The target is a bacterial protein annotated as a phage envelope protein, possibly a single domain of it. Its site combines helices, strands and loops, with small hydrophobic and aromatic side chains lying among polar and charged ones.

Target sequence: MFTLEQLAAAHAKVKTGQDFPRYVQEIKGLGLAYYDFFVTDGHSEYVARSGEMIAAPAKYASKTIAAEPKAEALRHTIAIHQQGQTDFMTFCQQAADAGVRYWRTDAVNLACIYVDMAGNEMVNEPIPDAAGYEAL

Starting 77-residue minibinder: SAEERMEAALDRIFDILAPHMSEEQRAVARKLYAEKKYEGLLLFFFEFALFQGKPTDEEHDELDELLEEFLEAYPNR

Structure prediction before any mutation:
């Protein structure tokens, strides 16, 4: 079972988006299966392969999530955010407007998955596998 | 005391990260602190650094030290 200190230490190592694939490998090594970020209020749930969970607190006042998912709008939202055109809070609002209930960072399957209010996948973005790179 | 050492670490972490936060995010941090939810506040801060914050390299080094200071004071689990 992973601990708060292991999780916090993994978070602290991320300085840029370039570090994200290594972060995913580190939390996988701690025993995490995935974590979910819930767009409604920004709380997170970190879930171990064992089934145990750590919840992080809400980060903002509740947002209305659009009932009708708009995957094309979401792809645009993600693209401009990755280009640095929006800050995180703007990204969260745009994700809510596109119908994202939560996004999952899946450490087992190496994907970031955006899920709508009905539980359906809207967008699946592969996460690069960084595990072998450090061995060199 | 352990509580005082945890609070000192959290105070300094807040000073480093607060300039990068919105006022709403600062209010969340202050509420968690006032309610003595120290574990939740620590995770909130490091999630902020993960998702949003852009501390300098020197700030990252100090955050690493403060994390260790907090954890040394944190009750055994």
């Amino acid at each position: 079972m992973f601990t708060l200190e292991q999780l916090a230490a993994a978070h602290a190592k991320v300085k840029t988006g370039q570090d994200f694939p290594r972060y995913v490998q580190e939390i996988k090594g701690l025993g995490l299966a995935y974590y979910d970020f819930f767009v409604t209020d920004g709380h997170s749930e970190y879930v171990a392969r064992s089934g145990e969970m750590i919840a992080a607190p809400a980060k903002y006042a509740s947002k209305t999530i659009a009932a009708e998912p708009k995957a094309e709008a979401l792809r645009h939202t993600i693209a401009i955010h990755q280009q640095g055109q929006t800050d995180f809070m703007t990204f969260c609002q745009q994700a809510a407007d596109a119908g994202v209930r939560y996004w999952r960072t899946d450490a087992v399957n190496l994907a970031c998955i955006y899920v709508d209010m009905a539980g359906n996948e809207m967008v699946n973005e592969p996460i690069p596998d960084a595990a072998g790179y450090e061995a060199l | 005391s352990a509580e005082e050492r945890m609070e000192a670490a959290l105070d300094r972490i807040f000073d480093i990260l607060a300039p990068h936060m919105s006022e709403e995010q600062r209010a969340v941090a202050r509420k968690l602190y006032a309610e003595k939810k120290y574990e939740g506040l620590l995770l909130f801060f490091f999630e902020f650094a993960l998702f949003q914050g852009k501390p300098t390299d020197e700030e990252h080094d100090e955050l690493d030290e403060l994390l260790e200071e907090f954890l040394e004071a944190y009750p055994n689990r």

Every structure here is predicted, and every binding outcome is computed rather than measured. Mutations are always in the binder, and each mutant is compared with the parent sequence, meaning the best design so far.

## Mutant 1: F46→M, H60→A

Predicted binding verdict for F46→M with H60→A: steady. On binder helix 3, methionine keeps the phenylalanine's contact with target H11 and trades target A12 for A8. On helix 4, alanine still touches target K15, as histidine does. Neither ring appears essential here, and the parent sequence stays.

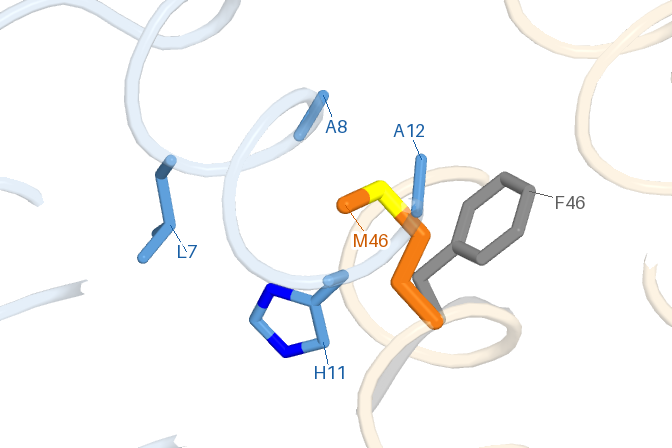
F46→M beside target L7, A8, H11 and A12, with the old side chain gray, the new one orange and target residues blue. In every panel, a dashed line is a polar contact in that particular model; the text follows the consensus of the predictions, so the two can differ.

## Mutant 2: E47→R, D61→S

Carrying E47→R and D61→S, the binder is expected to attach far less firmly. E47, on helix 3, forms a salt bridge with target K59 and hydrogen bonds with target S44 and Y46, while D61 on helix 4 only grazes target K15. The mutant cannot be placed reliably, so its contacts are unknown. Repulsion between arginine and target K59 is a plausible cause, though not isolated. Both mutations are dropped.

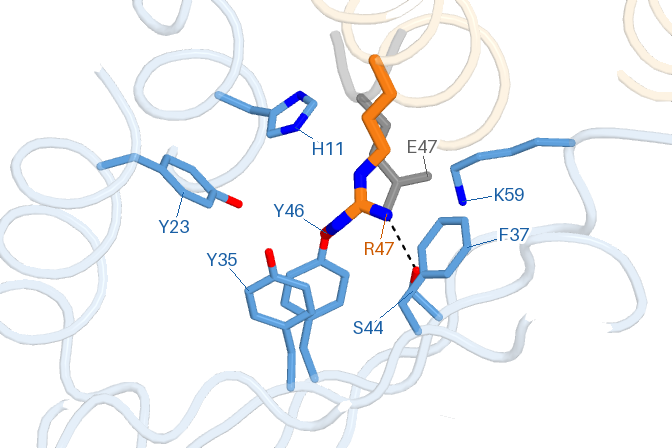
E47→R among target H11, S44, Y46 and K59.

## Mutant 3: L50→V, F51→Y

Modelled binding, given L50→V and F51→Y, stays about level. Both sit on helix 3. Valine retains target H11 and V14 but loses Y23, and tyrosine retains target F37 and F88 but loses Y35. The lost contacts seem dispensable or compensated. The parent sequence is unchanged.

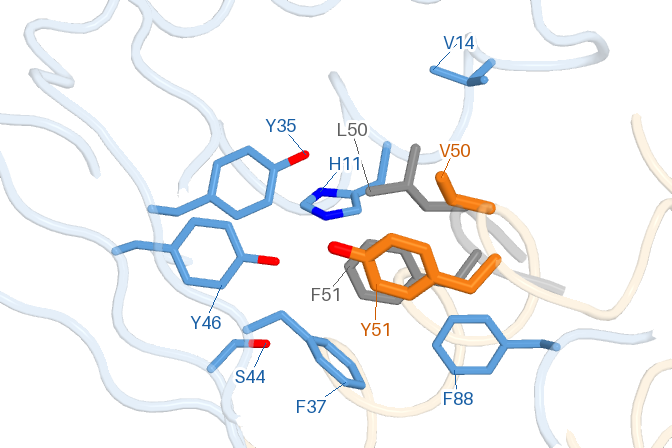
L50→V and F51→Y near target H11, V14, Y35, F37 and F88.

## Mutant 4: L50→A

Our model suggests that L50→A greatly enhances recognition of the target. Alanine gives up target Y23 while staying against H11 and V14. Neighbouring binder F51 leaves target Y35 and gains H11, V14 and F20. The small side chain probably makes room for that ring, outweighing a lost hydrogen bond from binder E47 to target S44. L50→A is carried forward.

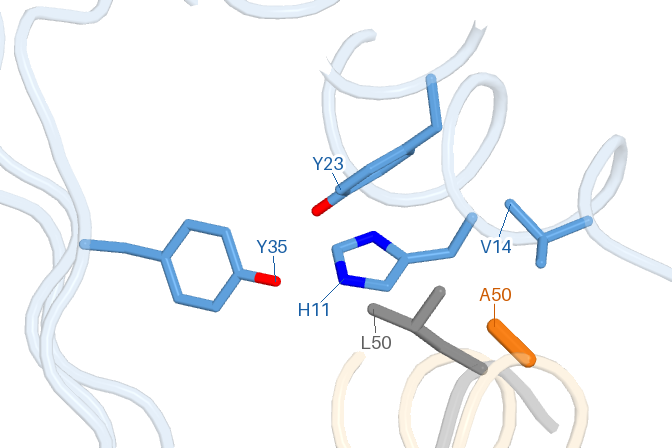
L50→A beside target H11, V14, Y23 and Y35.

## Mutant 5: N76→H

Following N76→H, computed binding is essentially unaltered. This loop residue near the binder's C terminus only brushes target E5, and histidine finds no lasting partner, so little appears to be at stake. N76 stays.

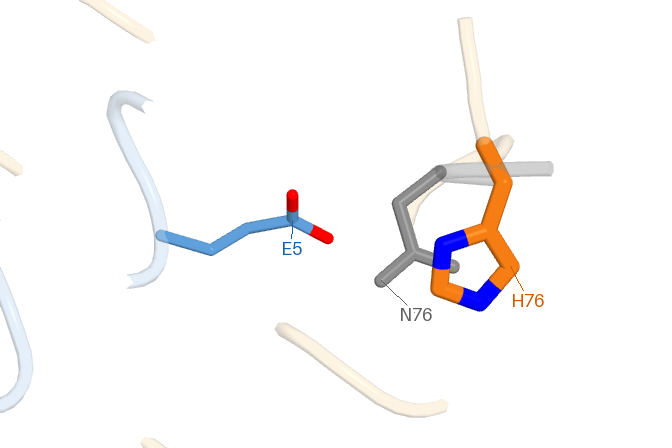
N76→H near target E5.

## Mutant 6: A50→M

The binder bearing A50→M is predicted to stick far worse than the parent sequence. Methionine reaches target Y23, as leucine does, while binder F51 loses target H11, V14 and F20 and shifts to F88. The hydrogen bond from binder E47 to target S44 returns without rescuing the design. This reversal supports the idea that bulk at position 50 displaces F51. A50 is retained.

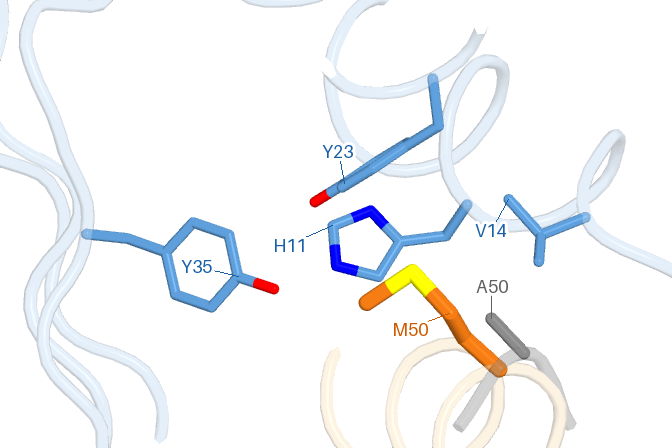
A50→M beside target H11, V14, Y23 and Y35.

## Mutant 7: S22→E, G40→H

Predicted binding verdict for S22→E with G40→H: improved. Loop residue 22 goes from having no stable partner to skimming target M89. On helix 3, glycine hardly reaches target P57, whereas histidine rests against target L4. Binder L42, F46 and Q52 also gain target E5, A8 and M89, respectively, though some other contacts fade. Covering target L4 may help, but the two effects are not separated. Both mutations join the parent sequence.

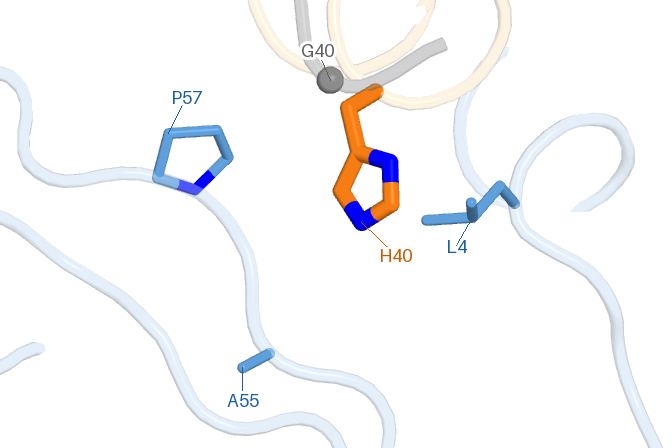
G40→H with target L4, A55 and P57.

## Mutant 8: L42→I, L43→I

With L42→I and L43→I, the binder is expected to attach much less firmly. On helix 3, L42 lies against target E5 and A8, but isoleucine keeps only a faint touch on A8. Position 43 adds target L4 and A56 to L7 and A8, while binder H40 loses target L4. Isoleucine branches next to the backbone, which may suit this helix and its packing poorly. Both leucines stay.

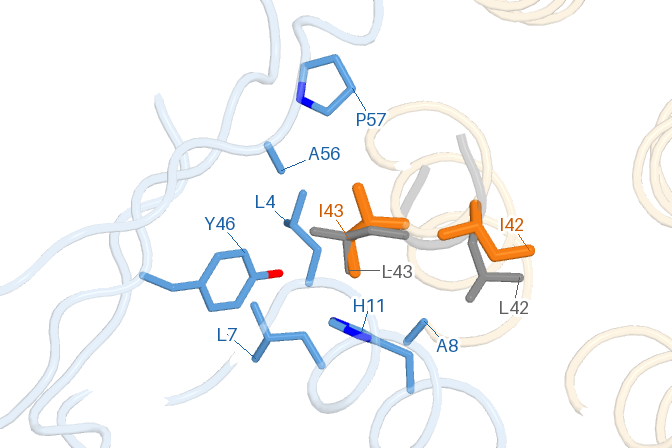
L42→I and L43→I near target L4, L7, A8 and A56.

## Mutant 9: E47→F

Modelled binding, given E47→F, drops. Phenylalanine still touches target H11 and K59 and adds F37 and F88, but it cannot form glutamate's salt bridge to target K59 or hydrogen bond to target Y46. Extra hydrophobic contact apparently fails to replace those polar bonds. E47 remains.

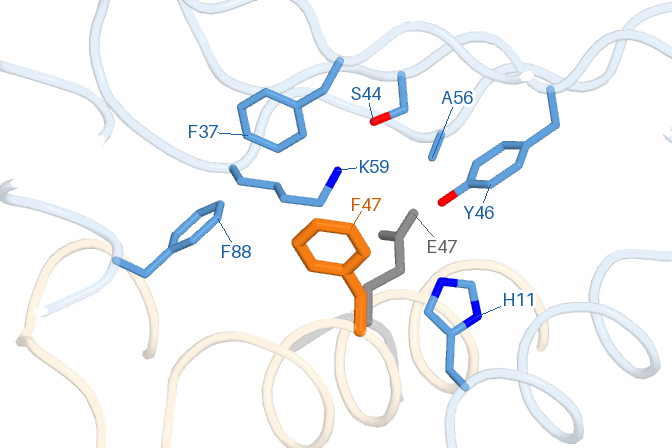
E47→F among target H11, F37, Y46, K59 and F88.

## Mutant 10: E47→N, Q52→M

Our model suggests that E47→N with Q52→M strongly hinders recognition. The shorter, neutral asparagine hydrogen-bonds to target H11 but loses target Y46 and K59. Further along helix 3, methionine keeps target F88 and exchanges M89 for K59. Losing the glutamate is the likelier cause, given the previous mutant, although this pair cannot establish it. The parent sequence stands.

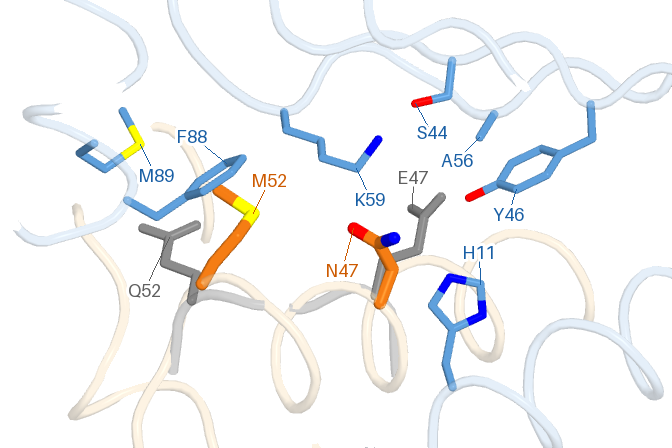
E47→N and Q52→M with target H11, Y46, K59, F88 and M89.

## Mutant 11: H60→S, D64→Q

Following H60→S and D64→Q, computed binding is reduced. On helix 4, H60 leans on target K15 and D64 forms a salt bridge with it. Serine scarcely reaches that lysine, and glutamine merely brushes target A12. Loosening both holds on the lysine together may explain the decline. Neither mutation is kept.

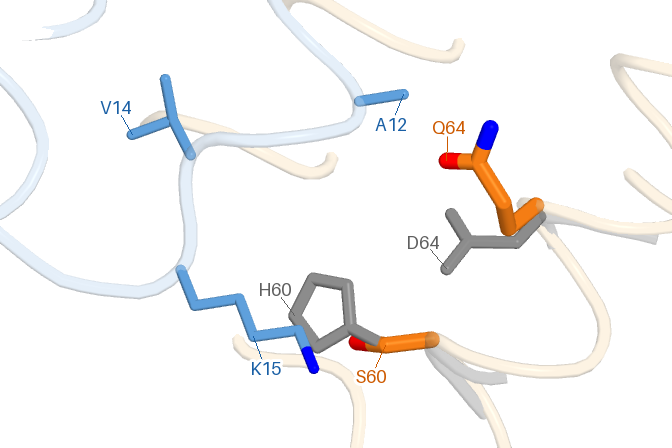
H60→S and D64→Q beside target A12, V14 and K15.

## Mutant 12: L43→I, A50→V

The binder bearing L43→I and A50→V is predicted to stick much worse than the parent sequence. Position 43 moves from target L7 and A8 to L4, A56 and P57. Valine keeps alanine's partners, but binder F51 loses target H11, F20 and Y23. Crowding at 50 and a poor fit at 43 could both contribute, and the pair is discarded.

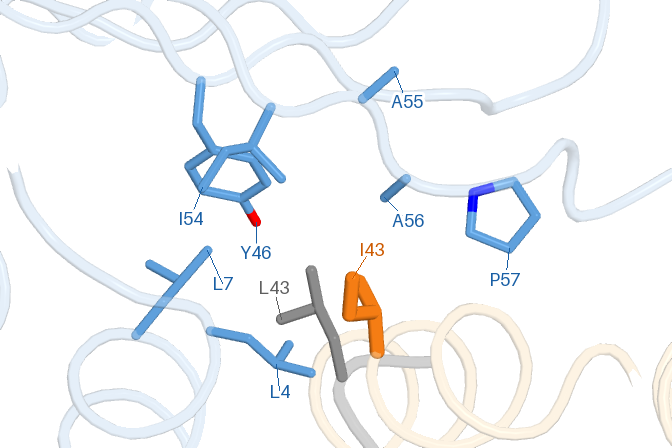
L43→I among target L4, L7, A56 and P57.

## Mutant 13: H40→I, H60→Q

Predicted binding verdict for H40→I with H60→Q: sharply worsened. Position 40 leaves target L4 for P57, and binder Q52 loses target M89. Glutamine at 60 stays against target K15 and adds a hydrogen bond to it. The contacts point toward position 40 as the problem, without proving it. Both histidines stay.

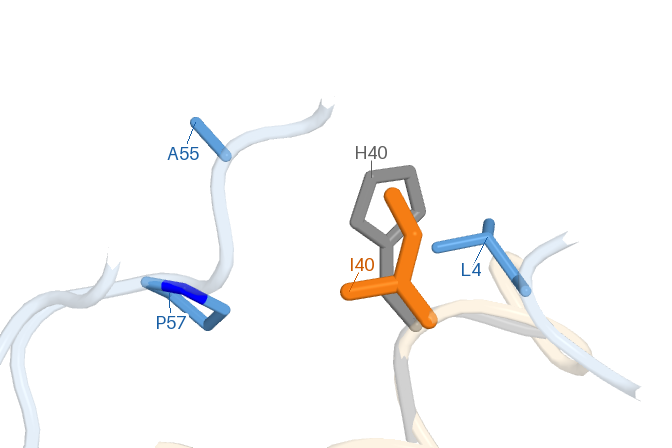
H40→I with target L4, A55 and P57.

## Mutant 14: Q52→M, Y74→D

Carrying Q52→M and Y74→D, the binder is expected to attach more firmly. Methionine again trades target M89 for K59 while keeping F88, plausibly suiting the ring and the lysine's hydrocarbon stem. Binder F51 gains target V14, and binder F70 gains target E5. In the terminal loop, aspartate touches target E5 as tyrosine does, but brings like charges together, so its contacts do not explain a gain. Both mutations are carried forward, with the credit undivided.

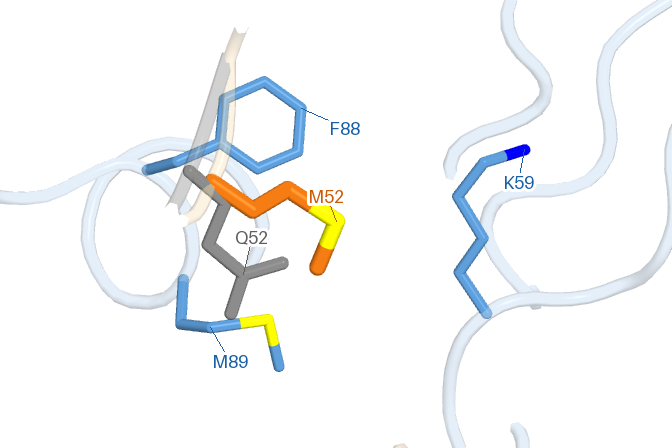
Q52→M beside target K59, F88 and M89.

## Mutant 15: L43→K, R77→F

Modelled binding, given L43→K and R77→F, drops steeply. Lysine keeps target L7 and A8, adds L4, and hydrogen-bonds to target H11 and Y46. However, binder E47 loses its own bond to target Y46, and binder E39 and F46 lose target L4 and A8, respectively. At the C terminus, phenylalanine meets target E5 more fully than arginine. A charge in leucine's hydrophobic seat may be costly and may disturb E47. Neither mutation is kept.

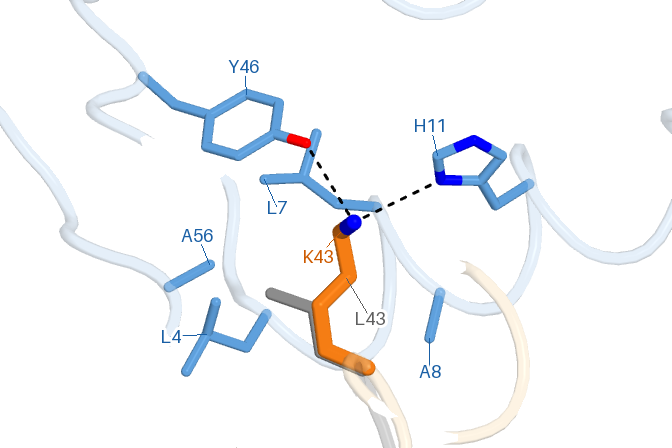
L43→K among target L4, L7, A8, H11 and Y46.

## Mutant 16: D64→G

Our model suggests that D64→G has little effect on recognition. Glycine loses the salt bridge to target K15 and makes no lasting contact, but binder D61, one helical turn away, takes over the bridge and probably compensates. The parent sequence keeps D64.

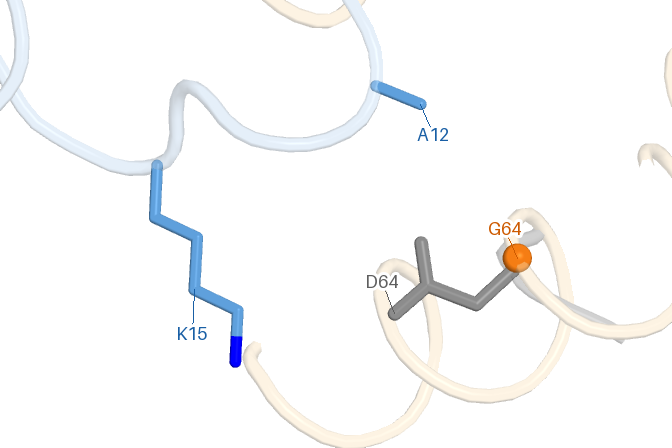
D64→G near target A12 and K15.

## Mutant 17: H60→D

Following H60→D, computed binding is about unchanged. Aspartate preserves the contact with target K15 and adds a salt bridge. Binder D64 already pairs with that lysine, so another acid may offer little. H60 stays.

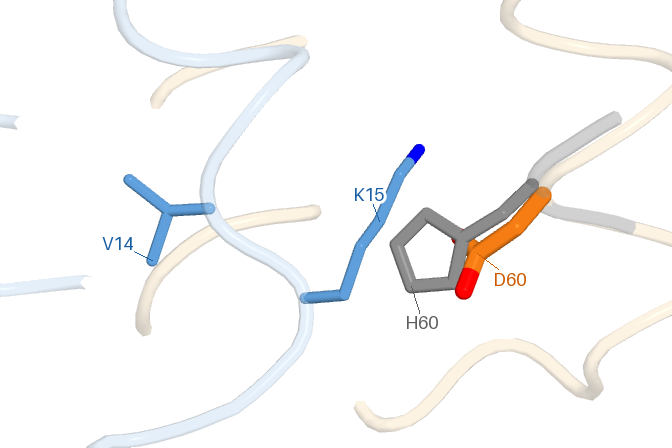
H60→D near target V14 and K15.

## What the predictions favor

The best design is mutant 14, which carries S22→E, G40→H, L50→A, Q52→M and Y74→D. Its interface is confidently modelled, and its predicted binding is far better than that of the start.

Final sequence: SAEERMEAALDRIFDILAPHMEEEQRAVARKLYAEKKYEHLLLFFFEFAAFMGKPTDEEHDELDELLEEFLEADPNR

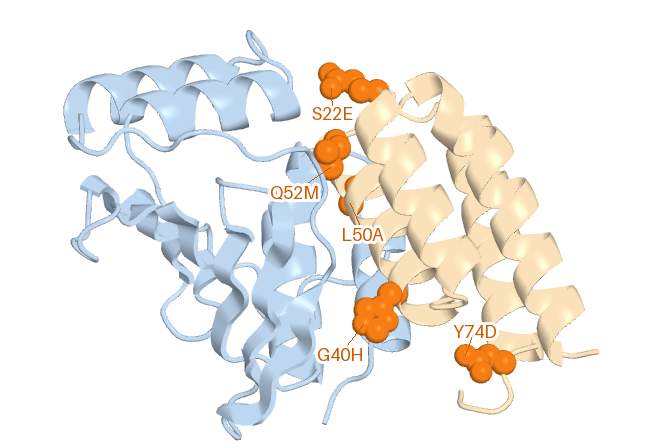
The final complex, with the target pale blue, the binder pale orange and side chains that differ from the start as orange spheres.

Binder helix 3 carries most of the interface. The predictions most clearly favor alanine at 50, apparently leaving room for aromatic F51 against target H11, V14, F20 and Y23, and glutamate at 47, bonded to target Y46 and K59. On evidence from paired mutations, they also favor histidine at 40 against target L4, leucines at 42 and 43 around target A8, and methionine at 52 against target K59 and F88. On helix 4, they favor keeping an acidic partner for target K15, with some freedom in its position.

The changes to avoid, by these predictions, are bulk at binder position 50, loss of the acid at 47 and, less certainly, isoleucine at 40, 42 or 43 and lysine at 43. Added contacts are a poor guide when they come at the expense of binder E47's polar bonds or F51's seat.